# An antibody Fv against the UPF0146 protein AKJ37_00100

The binder covers a largely polar surface made of several loops, neighbouring strands and a short helical stretch. This surface belongs to the UPF0146 protein AKJ37_00100 from candidate division MSBL1, and the sequence shown may be one domain of it.

Target: MAQWISENYSTADKIIEIGIGNTPQVISKLKEELENCELIATDIRKVDTPEGVKSVKDDITKPELSFYENADLIFSIRPPPDLHPQLNKIARRVKGDLLIKPADSEESPSWGELVNYRGAAFYILKLS

Starting Fv: VH: EVQLQQSGTVLARPGTSVKMSCKASGYTFTKFKMHWVKQRPGQGLEWIGSIQPLDGKTNYKQKFKGKAKLTAVTSASTAYMEVNSLTNEDSAVYYCTRREGNIGIGYWGQGTLVTVSA VL: DIQMTQTTSSLSASLGDRVTIGCRASQDIAISLNWYQQKPDGAVRLLIYYADDLASGVPSRFSGSGSGTHFSLTISNLEQEDIGTYFCHQTYSKVRTFGSGTKLEIK

This is the structural model for those sequences.
């Protein structure tokens, strides 16, 4: 997923991960590959992030939309399926692209385009 | 090492145009936006605009729309800015700049001095 | 365009003082604000990014705070080398803007 984002968003100014949790591998790879891009990680808790990635505490059910405005891409890895509508709503309100990697095929969002990349499957919704 | 080499001093008449250059080296030119900043003598920094060399997409501060034109030639790793309809208000040093990683502006060209006089 | 306002255009202080420089945005910019120092020779360096993160190699006597529309830069234990002009710079919009600058002089 990180390599696909690096290839398809190589000129992005701002990318946000929602719900980074304990899995910083993707955003850490993006920091290495996208030196020109602002990287923000949000979670309901304050979590540690690599240097150069801003950690923000935010609850997406009551989001501070200013964190997400002007994002070229918003992505979330294995979000709970009941949060898919909130992720969609945020992306539509700020007109940012949305990428979701579901936990499995049964938790796939009802929207977006399926991407198969090097054995991984995820969904992209282009709104920008 | 990243270097931004700008074109030399320009003496210009009011009402004419000037086109200045910024040659980049030490990095993949299409990977980063190039930004342009104006500074009049004794004044502050003023952002003019940016260009993404990969696709030519630009953004301008409102007051510079129609006043400045940003272009890039990727085969030459060179960004250009043209300033038209010159007045005394356009007498300034113009810098090209690039971000340092994910955090902020870290690379500045040496500046191009433009002097507009009758 | 987002207007960035630095109300104080110049400031005089003594060595060892604590000074605070303010910056206000015309709209909510979250934490997308950087602080830059321009030395008298014209050299510019990044001090603070994302409102409160200290840039590498910058002395810890520099600090930033704020979010939304109100931001400040604080310099503790003012030193002679801190002479220069300080600019806030918003990165929230693709159309960047600088504040007008605050010139710092040592009495």
């Amino acid at each position: 997923m990180a390599q696909w984002i690096s290839e398809n968003y190589s000129t992005a100014d701002k990318i946000i991960e929602i719900g980074i949790g304990n899995t910083p591998q993707v955003i850490s790879k993006l920091k290495e590959e996208l030196e020109n891009c602002e990287l923000i990680a949000t979670d309901i808790r304050k979590v540690d992030t690599p240097e150069g990635v801003k950690s923000v505490k935010d609850d997406i059910t009551k989001p501070e939309l200013s964190f997400y405005e002007n994002a070229d891409l918003i992505f979330s890895i294995r979000p709970p399926p009941d949060l898919h509508p909130q992720l969609n709503k945020i992306a539509r309100r700020v007109k940012g692209d949305l990428l979701i990697k579901p936990a499995d095929s049964e938790e796939s969002p009802s929207w977006g385009e399926l991407v198969n990349y090097r054995g991984a499957a995820f969904y992209i919704l282009k709104l920008s | 090492e990243v270097q931004l080499q700008q074109s030399g001093t320009v003496l210009a008449r009011p009402g004419t145009s000037v086109k200045m250059s910024c040659k980049a080296s030490g990095y993949t030119f299409t990977k980063f936006k190039m930004h342009w900043v104006k500074q009049r003598p004794g004044q502050g920094l003023e952002w003019i605009g940016s260009i993404q060399p990969l696709d030519g997409k630009t953004n301008y501060k409102q007051k510079f729309k129609g006043k400045a034109k940003l272009t890039a030639v990727t085969s030459a790793s060179t960004a250009y800015m043209e300033v038209n309809s010159l007045t005394n208000e356009d007498s300034a040093v113009y810098y090209c700049t690039r971000r340092e990683g994910n955090i902020g502006i870290g690379y500045w060209g040496q500046g191009t001095l433009v002097t507009v006089s009758a | 365009d987002i207007q960035m306002t630095q109300t104080t255009s110049s400031l005089s202080a003594s060595l060892g003082d604590r000074v605070t420089i303010g910056c206000r945005a015309s709209q909510d910019i979250a934490i997308s604000l950087n602080w830059y120092q321009q030395k008298p020779d014209g050299a510019v360096r990044l001090l603070i990014y994302y409102a409160d993160d200290l840039a590498s190699g910058v002395p810890s006597r520099f600090s930033g705070s704020g979010s939304g529309t109100h931001f400040s830069l604080t310099i503790s234990n003012l030193e002679q080398e801190d002479i220069g002009t300080y600019f806030c710079h918003q990165t929230y919009s693709k159309v960047r803007t600088f504040g007008s600058g605050t010139k710092l002089e040592i009495k």

Residues are numbered sequentially along each chain, without an antibody numbering scheme. Every complex described here is a model, and every binding outcome is a prediction drawn from such models, with nothing measured.

At the start, the heavy chain meets the target loops around T11, D13 and E35 to C37. The light chain covers target strand residues E38 and K54, helical S66 and F67, and the loop from E69 to D72. Each round mutates the parent, meaning the best design so far, and is compared with it.

## 1. Heavy-chain N102G

Heavy-chain N102G makes the modelled interaction much weaker. In the parent, this CDR-H3 asparagine hydrogen bonds to the backbone of target L34 and C37, while its own backbone pairs with that of target E35. With glycine, no reliable binding pose emerges. Losing the side-chain amide and loosening the loop are both plausible causes. The parent is retained.

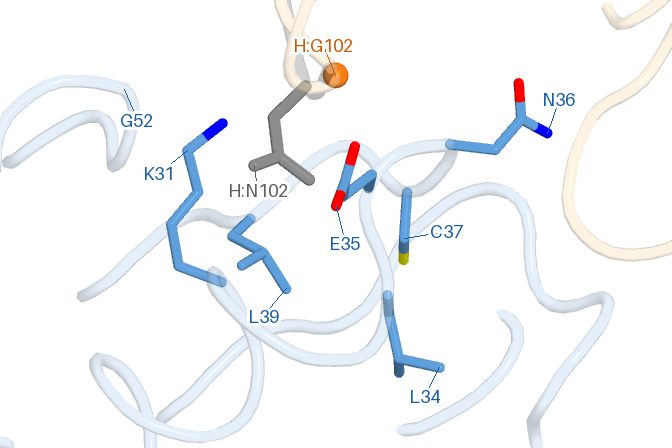
Heavy-chain N102G near target L34, E35 and C37, with the old side chain in gray, the new residue in orange and target residues in blue. Dashes in these pictures mark polar contacts in a single prediction; only those that persist from model to model count as bonds in the text.

## 2. Light-chain Y92H

With light-chain Y92H, predicted affinity is much higher. The CDR-L3 tyrosine rests against target S66 and E69 and makes a backbone hydrogen bond to target N70. Histidine keeps that bond and adds side-chain hydrogen bonds to E69 and N70. Nearby, light-chain D28 gains a hydrogen bond to target S66, and light-chain I31 reaches target F67.

The smaller ring, with nitrogens that can donate or accept hydrogen bonds, seems better matched to this polar loop. Y92H is carried forward.

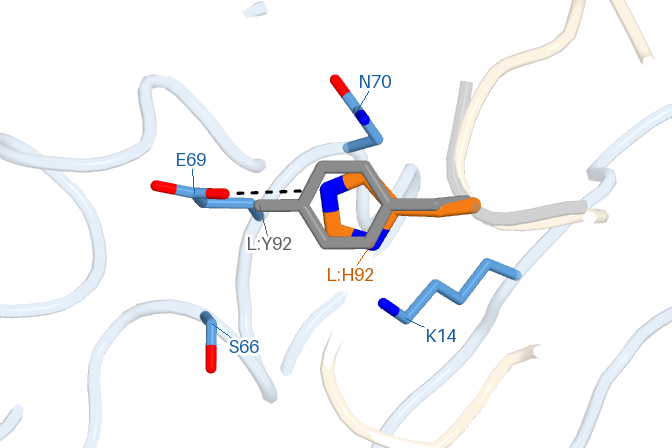
Light-chain Y92H beside target S66, E69 and N70.

## 3. Light-chain A30L and D53Y

The predicted effect of light-chain A30L with D53Y is strongly negative. In the parent, A30 in CDR-L1 sits against target S66 and F67, and D53 in CDR-L2 forms a salt bridge with target K54. The variant has no dependable pose. Leucine may crowd the helix, and tyrosine cannot supply the negative charge, but the two effects cannot be separated. Neither mutation is kept.

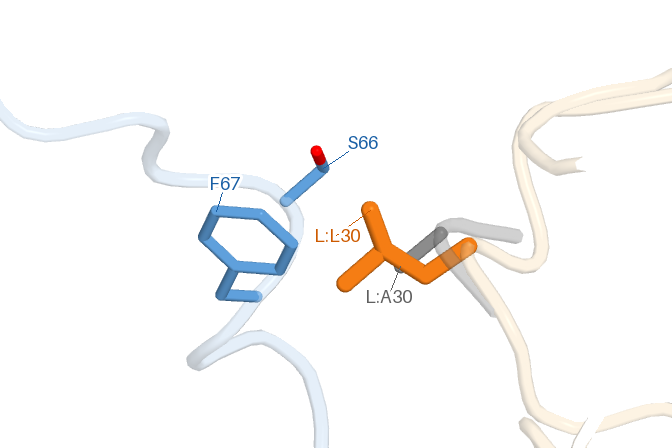
Light-chain A30L next to target S66 and F67.

## 4. Light-chain Y50A

Light-chain Y50A is disfavored by the calculation. The CDR-L2 tyrosine lies across target E38 and K54. Alanine preserves a backbone hydrogen bond to K54 and still touches it, but no longer reaches E38. The ring probably contributes by covering the aliphatic parts of these long side chains, which a methyl group cannot span. Tyrosine stays.

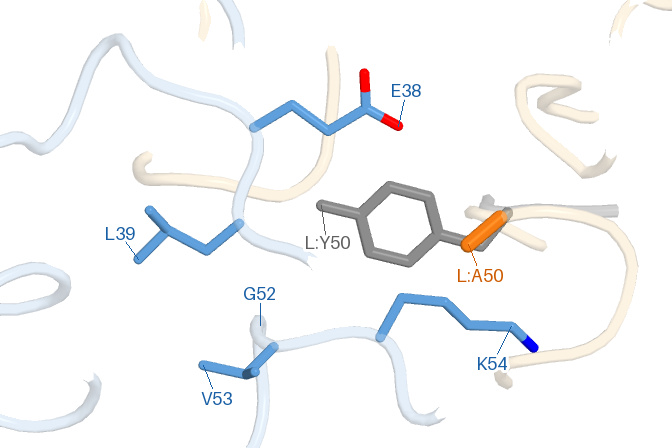
Light-chain Y50A facing target E38 and K54.

## 5. Light-chain A30T and Y50E

Combining light-chain A30T and Y50E gives a much lower predicted affinity, and the binder finds no convincing pose. Glutamate might seem a good partner for target K54, but it removes the ring and puts a negative charge near target E38. Threonine adds a branched side chain where alanine meets target S66 and F67. Either change could be responsible, and both are dropped.

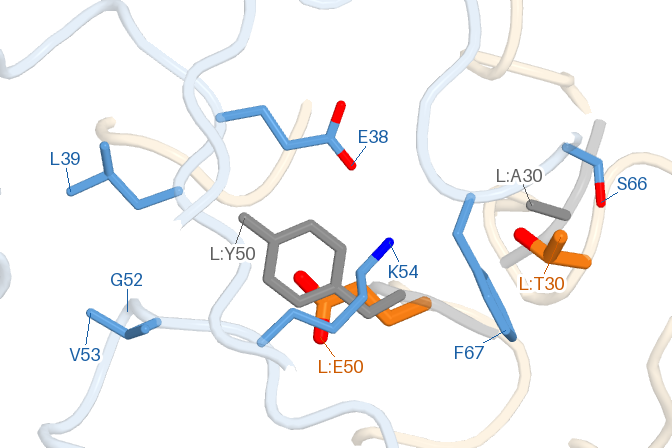
Light-chain Y50E and A30T with target E38, K54, S66 and F67.

## 6. Heavy-chain I103T and light-chain H92N

The modelled interaction gets much weaker when heavy-chain I103T accompanies light-chain H92N. Position 103, in CDR-H3, only grazes target G52 with either side chain. Asparagine at 92 keeps the backbone bond to target N70 but loses histidine's side-chain bonds to target E69 and N70. Heavy-chain N102 also gives up its backbone pairing with target E35 and comes against target G52.

Polarity alone may not be enough at 92, although the disturbance in CDR-H3 could also explain the result. The parent stands.

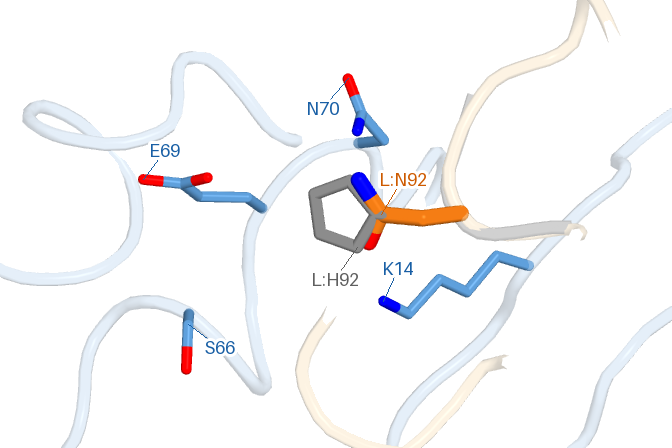
Light-chain H92N beside target S66, E69 and N70.

## 7. Heavy-chain N102G and light-chain A55L

Heavy-chain N102G plus light-chain A55L is strongly disfavored by the calculation. Here the parent's N102 bonds to the target backbone at L34, E35 and C37 and also touches target K31 and L39. A55, in CDR-L2, has no lasting contact with the target. No reliable pose forms, as with N102G alone in round 1, so little can be learned about A55L. Both are discarded.

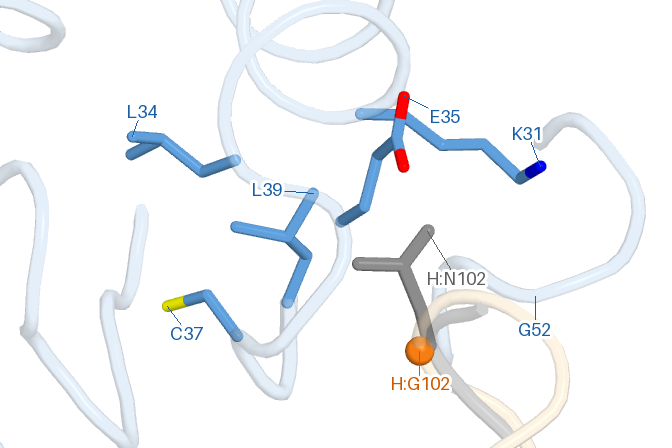
Heavy-chain N102G among target K31, L34, E35, C37 and L39.

## 8. Heavy-chain N102L and light-chain Y49F

For heavy-chain N102L with light-chain Y49F, the predicted effect is strongly negative, again without a settled pose. Leucine is close to asparagine in size but has no amide to offer the target backbone at L34 and C37. Framework Y49 only brushes target E51 and G52, so its hydroxyl seems the smaller loss, though neither mutation is tested alone. The parent is unchanged.

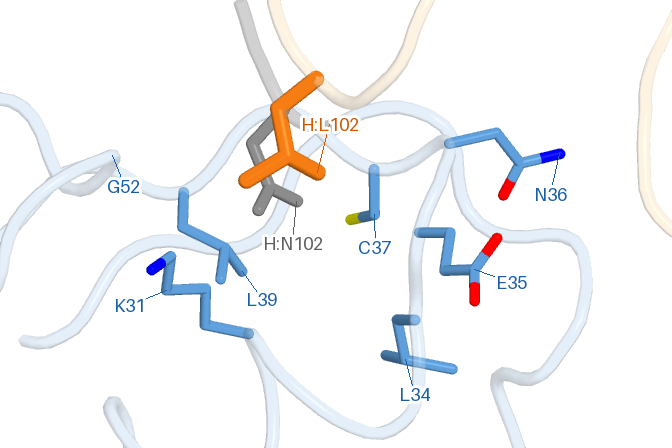
Heavy-chain N102L near target L34, E35 and C37.

## 9. Light-chain D52N and R96Y

Light-chain D52N and R96Y together make the modelled interaction stronger. At position 52 in CDR-L2, a salt bridge to target K54 becomes a hydrogen bond, while light-chain D53 remains as a charged partner. Position 96 in CDR-L3 makes no steady target contact before or after. Heavy-chain R99 stops resting on target N36, and heavy-chain N102 leaves target L39.

These contacts do not explain the gain, and neither mutation can take the credit alone. Both enter the parent.

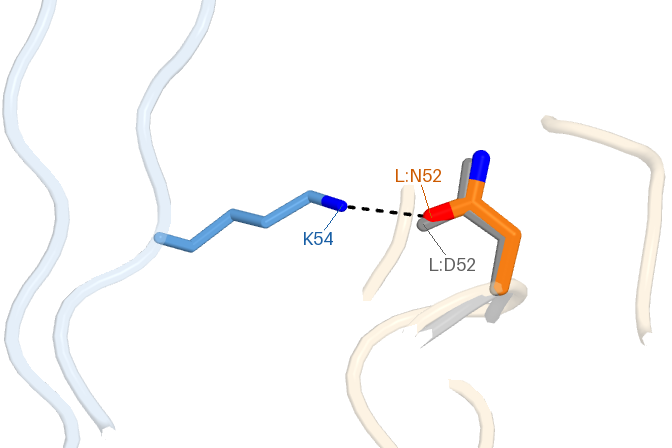
Light-chain D52N beside target K54.

## 10. Heavy-chain R99L and light-chain D53L

Predicted affinity falls sharply with heavy-chain R99L and light-chain D53L, and the model gives no trustworthy pose. R99 in CDR-H3 began with a salt bridge to target E38, but in this parent it only skims target N36 and E38. D53 still pairs with target K54. The leucines remove charges that complement the target at both sites, which may account for the loss. Neither is adopted.

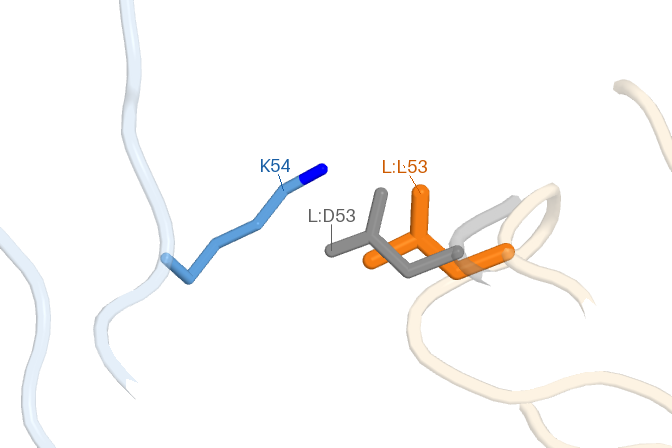
Light-chain D53L beside target K54.

## 11. Heavy-chain K31Y

Heavy-chain K31Y has a strongly negative predicted effect. This CDR-H1 lysine makes only glancing contact with target E33 and N36, yet the tyrosine variant has no well-defined pose. Direct contacts do not explain so large a change. One possibility is that the lysine supplies longer-range attraction to the acidic stretch around target E33 and E35. Lysine is retained.

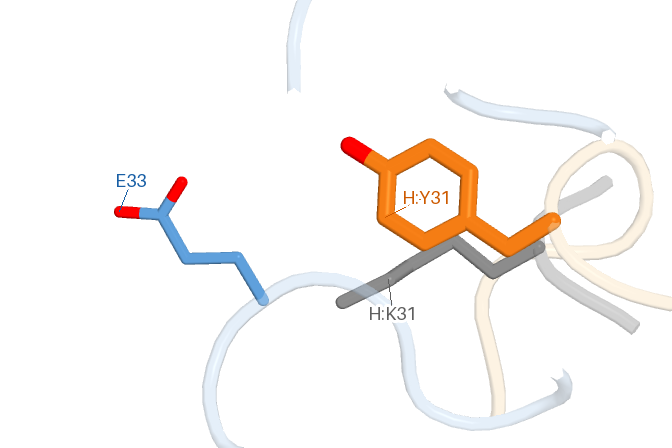
Heavy-chain K31Y near target E33.

## 12. Heavy-chain F32T and light-chain Y49W

With heavy-chain F32T and light-chain Y49W, predicted affinity is lower. The CDR-H1 phenylalanine covers target E35 and N36, whereas threonine touches and hydrogen bonds to N36 but misses E35. Tryptophan at 49 turns a marginal contact with target G52 into a firmer one. Heavy-chain R99 now leans on target E38. Light-chain Y50 gains a hydrogen bond to E38 and contact with target I40, while losing its bond to the backbone of target L39.

Added contacts therefore need not improve a prediction. The lost aromatic cover at 32 may outweigh them, or the tryptophan may carry its own cost. The parent remains.

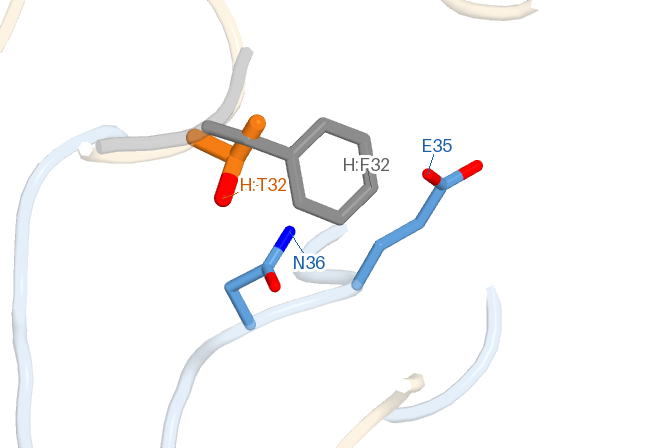
Heavy-chain F32T against target E35 and N36.

## 13. Heavy-chain K31D and R99Q

The calculation strongly disfavors heavy-chain K31D with R99Q. Both original residues touch the target only lightly, K31 at target E33 and N36, and R99 at target N36 and E38, yet the variant has no reliable pose. Reversing one positive charge and removing another probably makes the binder a poorer match for this acidic surface. That reading agrees with round 11 but does not isolate either position. Both mutations are dropped.

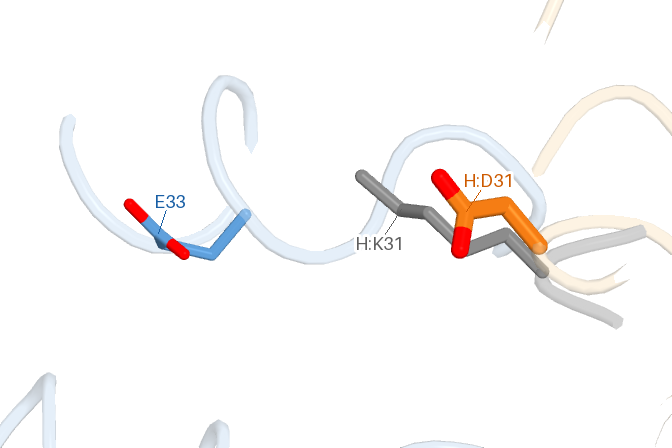
Heavy-chain K31D near target E33, with the variant laid onto the earlier design's pose.

## 14. Heavy-chain K33D and R99K

Heavy-chain K33D and R99K leave the modelled interaction much weaker, with no convincing pose. K33 in CDR-H1 forms a salt bridge with target D13, so aspartate would replace attraction with repulsion. R99K keeps a positive charge near target N36 and E38. The reversal is the likelier cause, though a specific need for arginine at 99 cannot be excluded. The parent is kept.

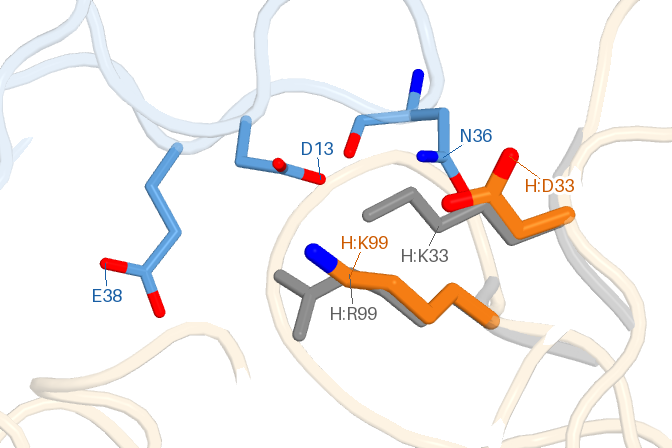
Heavy-chain R99K and K33D near target D13, N36 and E38, with the variant laid onto the earlier design's pose.

## 15. Heavy-chain N102I and light-chain D28T

Heavy-chain N102I with light-chain D28T gives a far lower predicted affinity. Isoleucine rests against target G52, and asparagine's bonds to the target backbone at L34, E35 and C37 disappear. In CDR-L1, threonine removes a negative charge near target E64 and still touches target S66, but loses the hydrogen bond to it. Light-chain Y50 also loses its backbone bond to target K54, and light-chain T91 its bond to target E38.

Any relief of charge repulsion appears to be outweighed. As with glycine and leucine, the missing amide at 102 is a likely contributor. Neither mutation is carried forward.

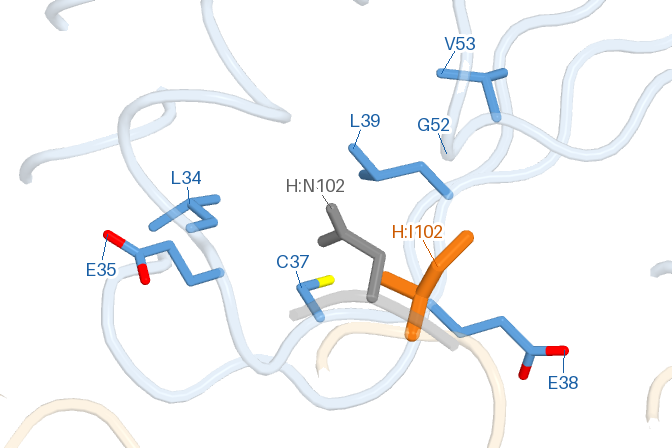
Heavy-chain N102I with target L34, E35, C37 and G52.

## 16. Heavy-chain D55N and E100H

The predicted effect of heavy-chain D55N with E100H is positive. Neither original residue contacts the target steadily. The new CDR-H2 asparagine just reaches target T11, and the CDR-H3 histidine stays out of steady contact.

Elsewhere, heavy-chain K31 gains a salt bridge to target E35. Heavy-chain N102 settles against target C37 and exchanges its bond to the backbone of target L34 for one to target G52. Light-chain Y50 loses backbone-level bonds with target L39 and K54. Removing two negative charges may ease the approach to an acidic surface, although the individual contributions are unknown. Both mutations are kept.

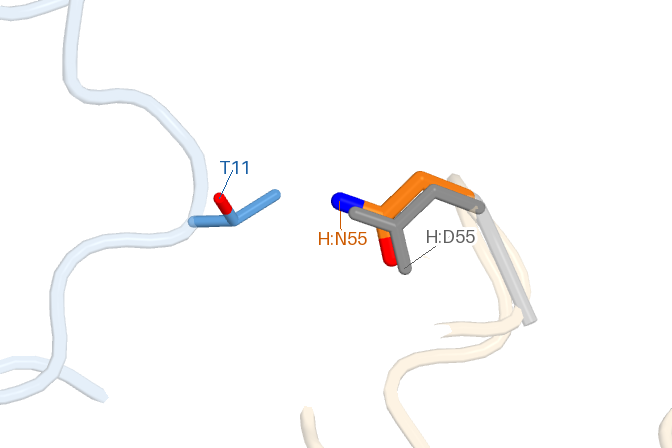
Heavy-chain D55N near target T11.

## The final design

The best design comes from round 16. It carries light-chain D52N, Y92H and R96Y together with heavy-chain D55N and E100H. Its interface is confidently modelled, and its predicted affinity is much higher than that of the starting Fv.

Final Fv: VH: EVQLQQSGTVLARPGTSVKMSCKASGYTFTKFKMHWVKQRPGQGLEWIGSIQPLNGKTNYKQKFKGKAKLTAVTSASTAYMEVNSLTNEDSAVYYCTRRHGNIGIGYWGQGTLVTVSA VL: DIQMTQTTSSLSASLGDRVTIGCRASQDIAISLNWYQQKPDGAVRLLIYYANDLASGVPSRFSGSGSGTHFSLTISNLEQEDIGTYFCHQTHSKVYTFGSGTKLEIK

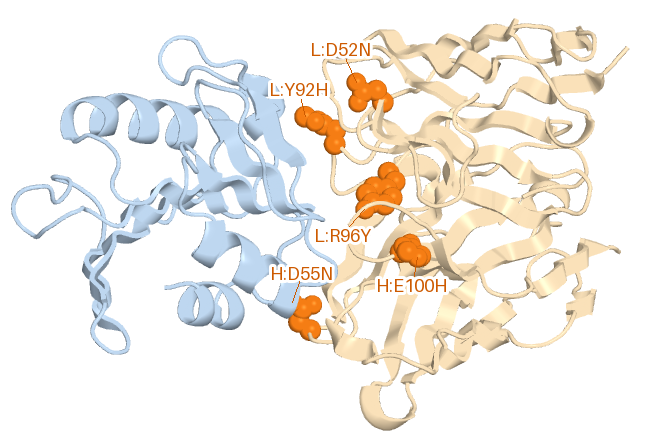
The whole final complex, with the target in pale blue, the binder in pale orange and side chains that differ from the start as orange spheres.

## What this target wants from a binder

The clearest single-mutation evidence concerns four positions. The predictions favor asparagine at heavy-chain 102, bonding to the target backbone, and histidine at light-chain 92, engaging the target loop at E69 and N70. They also favor tyrosine at light-chain 50, spanning target E38 and K54, and lysine at heavy-chain 31, which finally pairs with target E35.

Complementary charges support the rest of the modelled interface. Heavy-chain K33 meets target D13, light-chain K94 meets target D13 and D72, and light-chain D53 meets target K54. On the less direct evidence of paired mutations, the predictions also favor keeping heavy-chain R99, an aromatic ring at heavy-chain 32 and a small residue at light-chain 30. Replacing the acids at heavy-chain 55 and 100 is favored as a pair, as is light-chain D52N with R96Y.

The calculations argue against glycine or aliphatic side chains at heavy-chain 102, loss of the ring at light-chain 50, and acidic replacements for the CDR-H1 lysines. Overall, they favor well-placed hydrogen bonds and matched charges over added hydrophobic bulk.